Mutating a minibinder against a Knr4/Smi1-like protein

The target is a Knr4/Smi1-like domain-containing protein from Pseudonocardiaceae, and the sequence used here may be a single domain of it.

Target sequence: MNFDVTHPWRFVRDLAAEWMGPLTPLDGYPDADLAGIRMPDALRRAYRLLGRRDDLTSNQDQLVPPSKLAPEADGRLVFRRENQACTAWAVADVEHPDPPVEFLVGAEWRPFLTSTSLACAEMVLSETLLGWDDHFDNRWVDRAAIGAVDRVFTRVPFPEYPMWAVPNGPPVRWYSGDDCLLRCDAEEWLWVIARSPAALDAVYAAVPGEWELRTRR

The site is made mostly of loops, with some strand and helix residues alongside. It mixes tryptophans with polar amides and charged side chains.

Starting binder, 71 residues: MKERAIPNGPHGWGVPREWTIEETIEHLRKIDKIKIDGKTFYLDDEDREEMIEYVRKGKSLRELYRKWLRR

Modelled complex:
């Protein structure tokens, strides 16, 4: 699985076609629903392209629907909320065409990704992973397990960024293999989706140890 | 990893690691649902109190969520 993160909208289209079903013209909000809302061009493009695809935006967390988009008291525009409200993702400069995205740590906004288009691609990638209901697993990882992942799987060249629950820890890293996609959070937790039982079994063999769902099967 | 007071897995399993016990408890009193491994749990007062007891005892909320996933 090859991803070109230098073209985030192509990346999103390809990811959807591969895992969740190709984008169609009905997957975005019409111009009328977005009219009168001040937002970055990149964010508007995300809503127009796929904002109504809950399977790409809103499996684990929630993309804010256009009818609920409103600036915060400090002028920031929150466009995505974590499912327990532990964090949110926002842009500070709605006039910039593709501004940096921040996330909330307590009362403080911290850098997340350097552009809104990258943050939207990350959203689709993460929601695909966490919305996948077939051949899915997760586990705690130590240094040995991380070493096994690094040896067997290929880093996806997506920029590193903070895991919101461990904002001062190691970053989120993505990996791909034959018919599988993995996310390692803060060098502590590993998520996997696979396209077949054989692909999932290959991940289990490559990263031996206890897996949350395998142990319960 | 015992040094983590609350196991903070991504996406609905925990809270930010840097939250104090008091901040975590205050948050737990306010939430009405969580999503864990693709399942949504709608929380009542007994659920929230159980979560709060785990936090007070320095126990992993992930242990509690494993129990809920078997429901």
């Amino acid at each position: 699985m090859n991803f070109d993160v230098t073209h985030p909208w192509r990346f999103v289209r390809d990811l959807a076609a591969e895992w969740m079903g190709p984008l169609t013209p009905l997957d975005g909000y019409p111009d009328a629903d977005l009219a009168g809302i001040r937002m970055p061009d990149a964010l508007r493009r995300a809503y127009r392209l796929l904002g109504r695809r809950d399977d790409l935006t809103s499996n684990q967390d929630q993309l804010v629907p256009p009818s609920k988009l409103a600036p915060e008291a400090d002028g920031r525009l929150v466009f995505r909320r974590e499912n327990q409200a532990c964090t949110a993702w926002a842009v500070a400069d709605v006039e910039h065409p593709d501004p940096p995205v921040e996330f909330l740590v307590g009362a403080e906004w911290r850098p997340f990704l350097t552009s809104t288009s990258l943050a939207c691609a990350e959203m689709v990638l993460s929601e695909t992973l966490l919305g996948w209901d077939d051949h899915f697993d997760n586990r705690w990882v130590d240094r040995a397990a991380i070493g096994a992942v690094d040896r067997v799987f290929t880093r996806v060249p997506f920029p590193e960024y903070p895991m919101w629950a461990v904002p001062n820890g190691p970053p989120v890293r993505w990996y791909s293999g034959d018919d599988c996609l993995l996310r390692c959070d803060a060098e502590e937790w590993l998520w996997v989706i696979a396209r077949s039982p054989a692909a999932l079994d290959a991940v289990y063999a490559a990263v031996p140890g206890e897996w949350e769902l395998r142990t319960r099967r | 990893m015992k040094e983590r007071a609350i196991p903070n897995g991504p996406h609905g399993w925990g809270v930010p690691r840097e939250w104090t016990i008091e901040e975590t408890i205050e948050h737990l009193r306010k939430i009405d649902k969580i999503k864990i491994d693709g399942k949504t749990f709608y929380l009542d007062d007994e659920d929230r109190e159980e979560m709060i007891e785990y936090v007070r005892k320095g126990k992993s909320l992930r242990e509690l969520y494993r129990k809920w996933l078997r429901r």

A long binder loop, P10 to W19, runs across target Q84 to C86, M163 to N168, and a strand carrying E188, W189 and W191. All structures and binding effects here are computed, and it would take experiments to confirm them. Each mutant alters the best binder so far, the incumbent, and is compared with it.

The first mutant combines G12P and D37E, both in loops. Binder G12 only grazes the target around Q60, Q84 and W164, while D37 forms a salt bridge with target R216. The mutant ranks far better and becomes the incumbent. P12 now rests against target W132 and W191, and E37 keeps the salt bridge while also reaching W132. Proline probably stiffens the loop and offers the tryptophans a nonpolar surface, and glutamate adds reach with the same charge, but the credit cannot be divided.

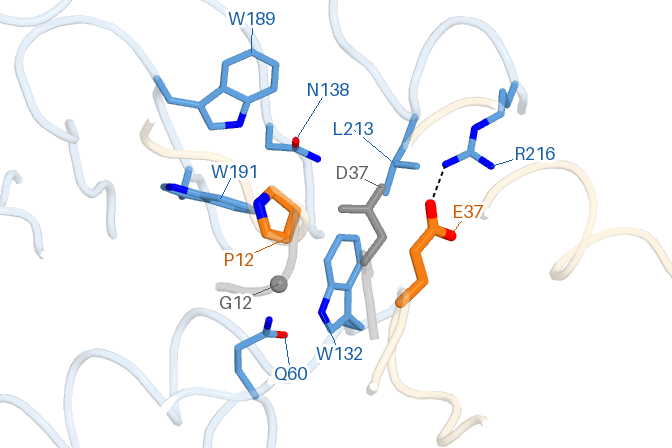
G12P and D37E near target W132, W191 and R216, with old side chains in gray, new ones in orange and target residues in blue. Dashes in these pictures mark polar contacts in a single prediction; only those that persist from model to model count as bonds in the text.

Next come P10E and R62Y. Binder P10 nestles among target M163, V166, D185, E188 and W189, and R62, in the third helix, pairs with target E212. Predicted binding is weaker, so the incumbent stays. E10 finds no stable contact, and Y62 lies against E212 without a salt bridge. Placing a carboxylate beside two target acids is a plausible cost, as is losing the charge pair.

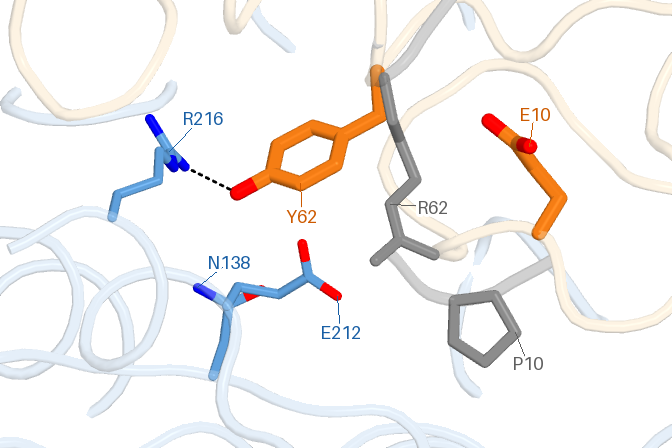
The P10E, R62Y mutant near target N138, E212 and R216, with the old binder laid onto the new pose.

P12S and G14S put two serines in the long loop. Binder P12 touches target W132 and W191, and the G14 backbone hydrogen-bonds to target Q84. This mutant ranks worse and is dropped. S14 retains the backbone bond, but S12 only skims the surface. Lost proline packing is the likelier cause, though position 14 may also need glycine's conformational freedom.

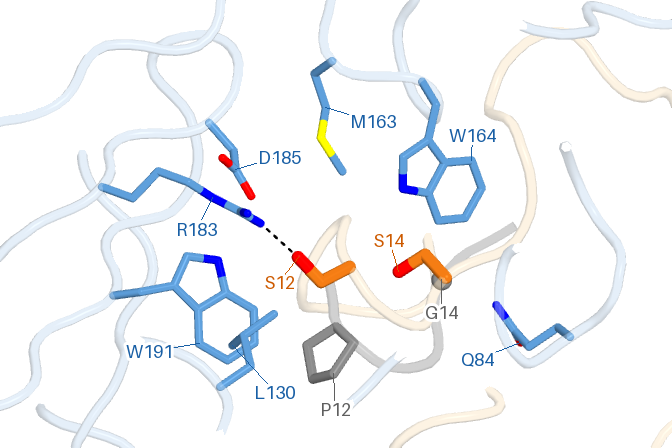
P12S and G14S near target Q84, W164 and W191.

E37K and R62I alter two charged positions. Binder E37 contacts target W132 and R216, while R62 bridges to target E212. The result is predicted to bind far more weakly, and neither mutation is kept. K37 hydrogen-bonds to the W132 backbone, I62 has no lasting partner, and contacts around binder K35 rearrange. Losing both salt bridges probably hurts, and lysine may also be repelled by target R216.

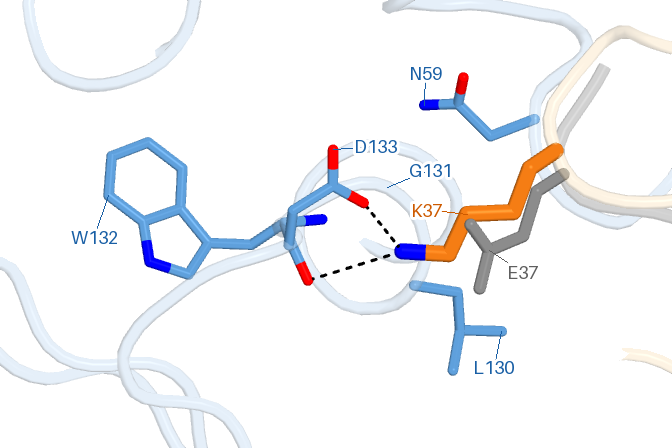
E37K near target N59, W132 and D133, with the old binder superimposed on the new pose.

H11G arrives with L43P. Binder H11 leans on target W189, whereas L43, in another loop, has no regular contact with the target. The pair ranks better, and both mutations enter the incumbent. G11 merely brushes W189 and W191, and P43 remains out of contact, so the contacts do not explain the gain. Either mutation might help its loop adopt a suitable shape.

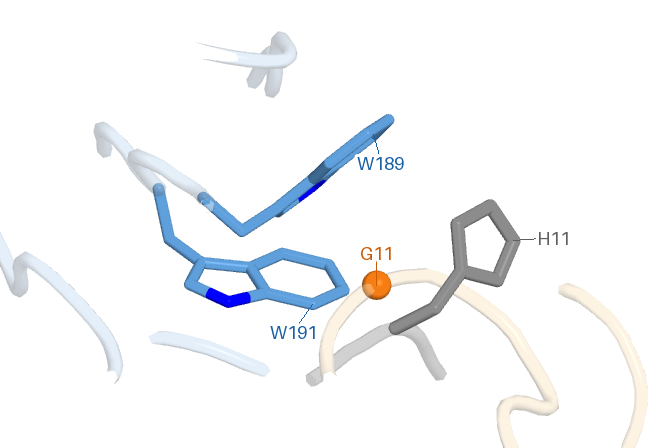
H11G beside target W189 and W191.

W13N replaces a binder loop tryptophan that lies against target W132. The mutant is predicted to bind more tightly and takes over as incumbent. N13 both hydrogen-bonds to and rests against target Q84, and binder K35 gains packing with target N59. Here the gain belongs to a single mutation. A small amide able to pair with glutamine seems to suit this spot better than a bulky ring.

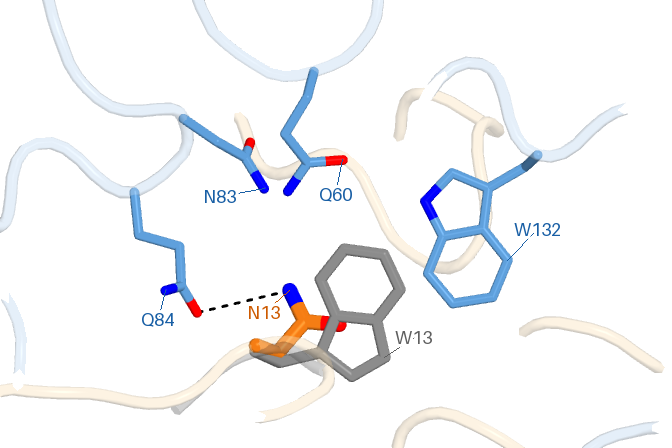
W13N among target Q60, N83, Q84 and W132.

P16I changes the loop proline that sits against target C86 and W164. It ranks far worse, leaving the incumbent in place. I16 keeps both partners and adds target V105 and P167, but binder P12 loses target W132 and W189, and N13 loses its hydrogen bond to Q84. Proline's ring restricts the backbone and may set the path of the whole loop, a role that extra local packing apparently cannot replace.

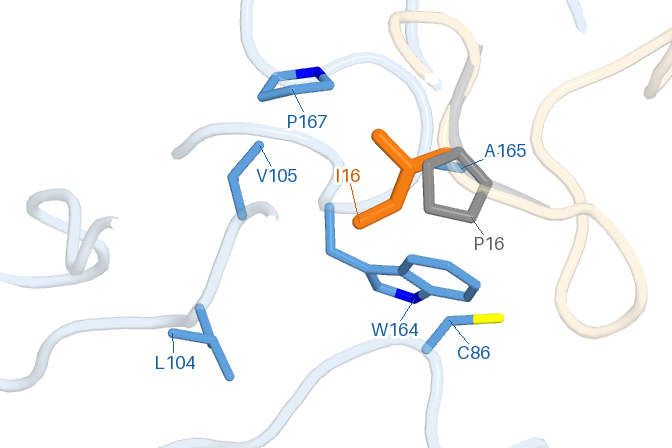
P16I near target C86, V105, W164 and P167.

Another mutant pairs E18M with G38A, both in loops. Binder E18 touches target P167 and hydrogen-bonds to N168, while G38 only just reaches target W132. Predicted binding is far weaker, and the mutant is discarded. Its placement on the target is too uncertain for contacts to be read. Alanine might disturb a turn that needs glycine, or methionine might suit this polar spot poorly, but the cause is unresolved.

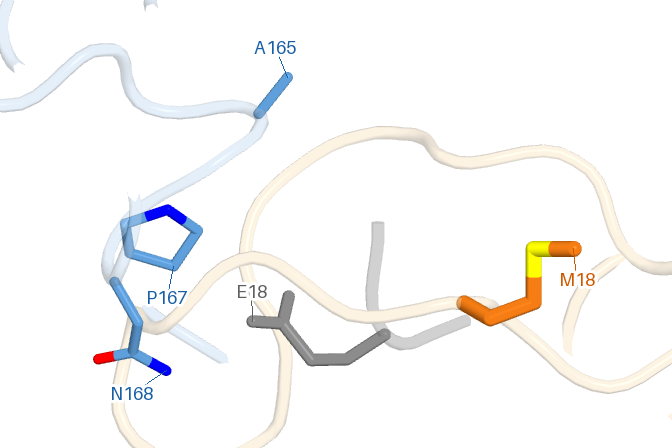
E18M near target A165, P167 and N168, with the mutant laid onto the earlier design's pose.

P16K and E18T act on the same stretch of loop, where binder P16 meets target C86 and W164, and E18 meets P167 and N168. Together they rank far worse and are not retained. K16 only grazes target A165, and T18 keeps P167 without the hydrogen bond. The binder shifts, and its P10 loses target M163, V166 and D185. This fits a shaping role for P16, although E18T may contribute.

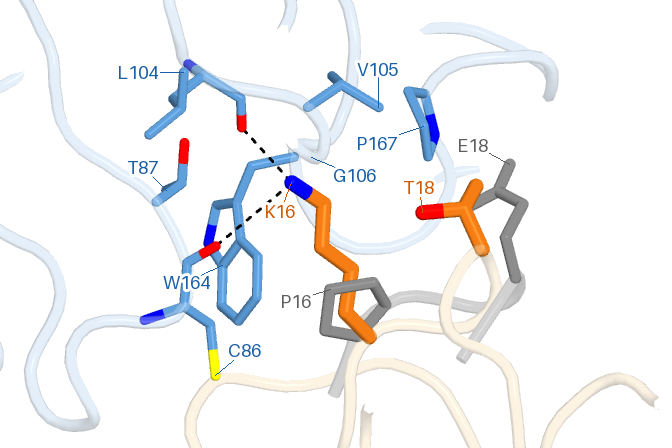
P16K and E18T near target C86, W164 and P167.

G11Q is tried with E37Y. Binder G11 has only glancing contact with target W189 and W191, and E37 engages target W132 and R216. The mutant ranks worse, so the incumbent holds. Q11 reaches W189, while Y37 spreads over target W132, F136, N138 and L213 and hydrogen-bonds to N138. However, the R216 salt bridge disappears, binder P12 leaves W132, and N13 leaves Q84. Those losses may outweigh the broader aromatic contact.

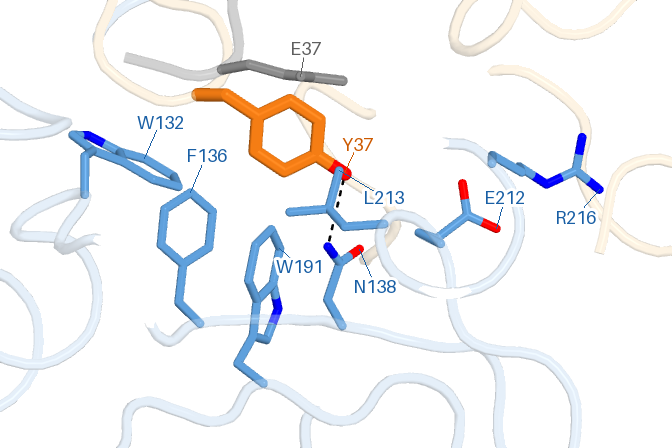
E37Y among target W132, F136, N138, L213 and R216.

G14D and V15E introduce neighboring acids into the long loop. Binder G14 bonds through its backbone to target Q84, and V15 lies against target C86. This version is predicted to bind far more weakly and is set aside. Both new residues make only faint contact. Charged groups are costly to strip of water, which probably makes them a poor match for the largely nonpolar patch at target C86 and W164.

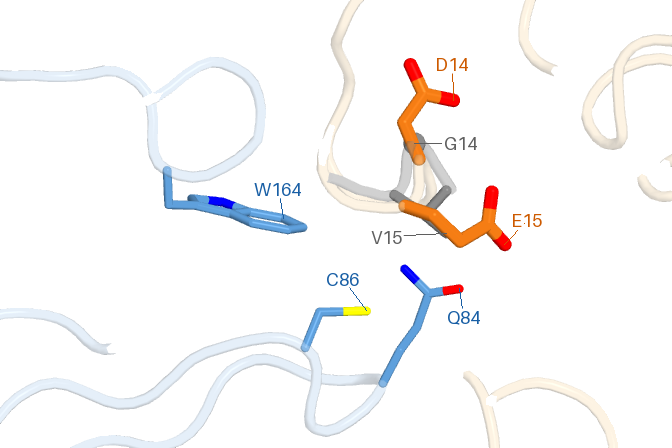
G14D and V15E beside target Q84, C86 and W164.

P16H puts histidine where the binder's proline meets target C86 and W164. The mutant ranks far worse, and proline stays. H16 hydrogen-bonds to the backbone of both residues and still touches W164, but the binder moves, and its P10 loses target V166, D185 and E188. As with isoleucine and lysine, contacts suffer well away from the mutation, again suggesting that P16 organizes the loop.

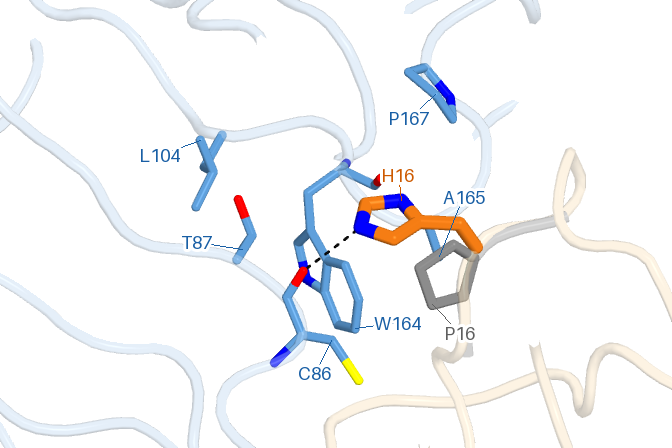
P16H near target C86, W164, A165 and P167.

E18D shortens the binder side chain that reaches target P167 and N168. The ranking is essentially unchanged, and the incumbent is kept. D18 has no persistent contact, and binder N13 loses its packing against target Q84. The contacts of E18 therefore seem dispensable, which points suspicion toward G38A and P16K in the earlier pairs without proving methionine or threonine harmless.

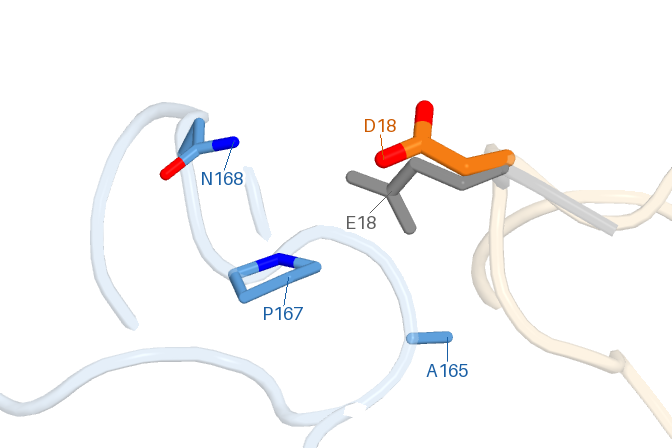
E18D beside target A165, P167 and N168.

P10A trims the binder proline lodged among target M163, V166, D185, E188 and W189. Predicted binding is about the same, and the mutation is not adopted. A10 touches only E188, to which it adds a backbone hydrogen bond, and binder H27 gains target C86. These may offset the lost packing. A small neutral residue appears acceptable here, so any harm from P10E more likely came from its charge or size than from removing proline.

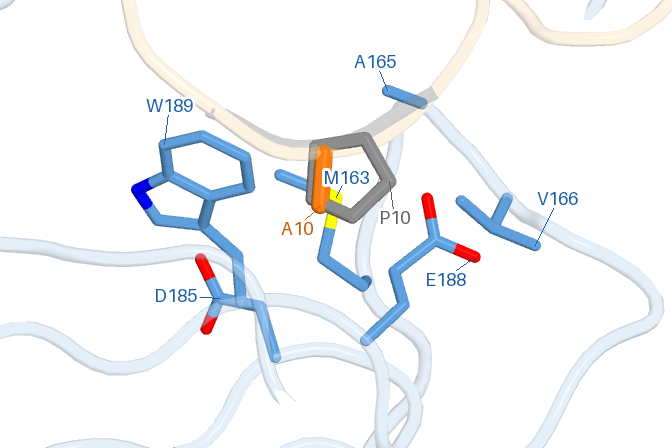
P10A near target M163, V166, D185, E188 and W189.

R17M replaces a binder loop arginine that forms a salt bridge with target E188 and a backbone-to-backbone hydrogen bond with target A165. It ranks about level with the incumbent, which remains. M17 preserves the backbone bond and trades the salt bridge for packing against target V166. Either the trade is even, or the backbone bond is what matters most at this position.

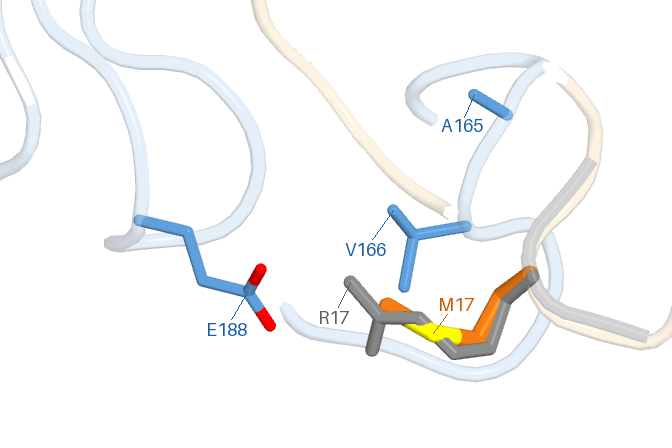
R17M beside target A165, V166 and E188.

G11R is combined with R66L. Binder G11 skims target W189 and W191, while R66, in the third helix, pairs with target E212 but also lies near the positive R216. Predicted binding hardly changes, and neither mutation is carried forward. R11 rests on W189, and L66 only brushes R216. Binder R62 takes over both the E212 salt bridge and the closeness to R216, which may leave the charge balance much as it was.

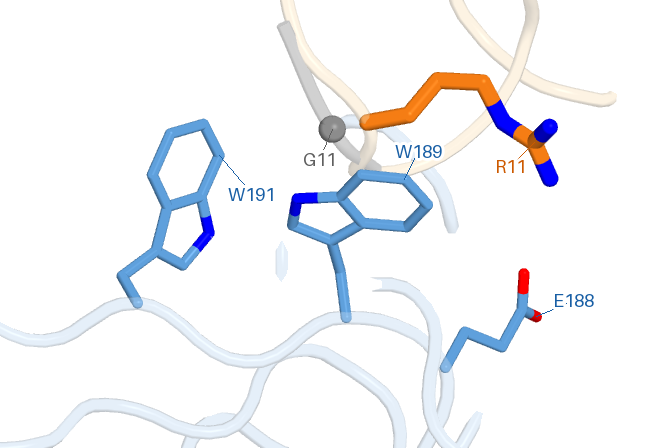
G11R near target E188, W189 and W191.

The best design overall is the incumbent established by W13N. It carries H11G, G12P, W13N, D37E and L43P, ranks far better than the start, and has a confidently predicted interface.

Final binder: MKERAIPNGPGPNGVPREWTIEETIEHLRKIDKIKIEGKTFYPDDEDREEMIEYVRKGKSLRELYRKWLRR

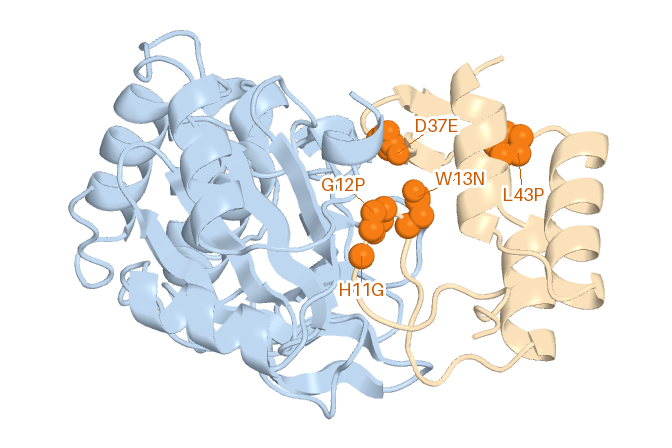
The whole final complex, with the target in pale blue, the binder in pale orange and the side chains that differ from the start as orange spheres.

Against this target, the predictions favor a binder whose long loop keeps its shape. The clearest preferences are proline at binder position 16, against target C86 and W164, and asparagine over tryptophan at 13, facing target Q84. Proline at 12, against the target's tryptophans, and glutamate at 37, reaching target W132 and R216, are also favored, though that evidence comes from paired mutations. The same caveat applies to keeping glycine at 14 and 38 and nonpolar valine at 15. Binder W19, H27, I34 and K35 also line the target's N83 to C86 loop, but are untested.

There is more latitude at binder positions 10, 17 and 18, which accept alanine, methionine and aspartate respectively, and probably at 11. An arginine at either 62 or 66 seems enough to serve target E212. The predictions disfavor replacing P16 and, less conclusively, placing acids at binder positions 10, 14 and 15 or giving up the salt bridge to target R216. They also caution against larger side chains that gain contacts locally while the long loop loses its own.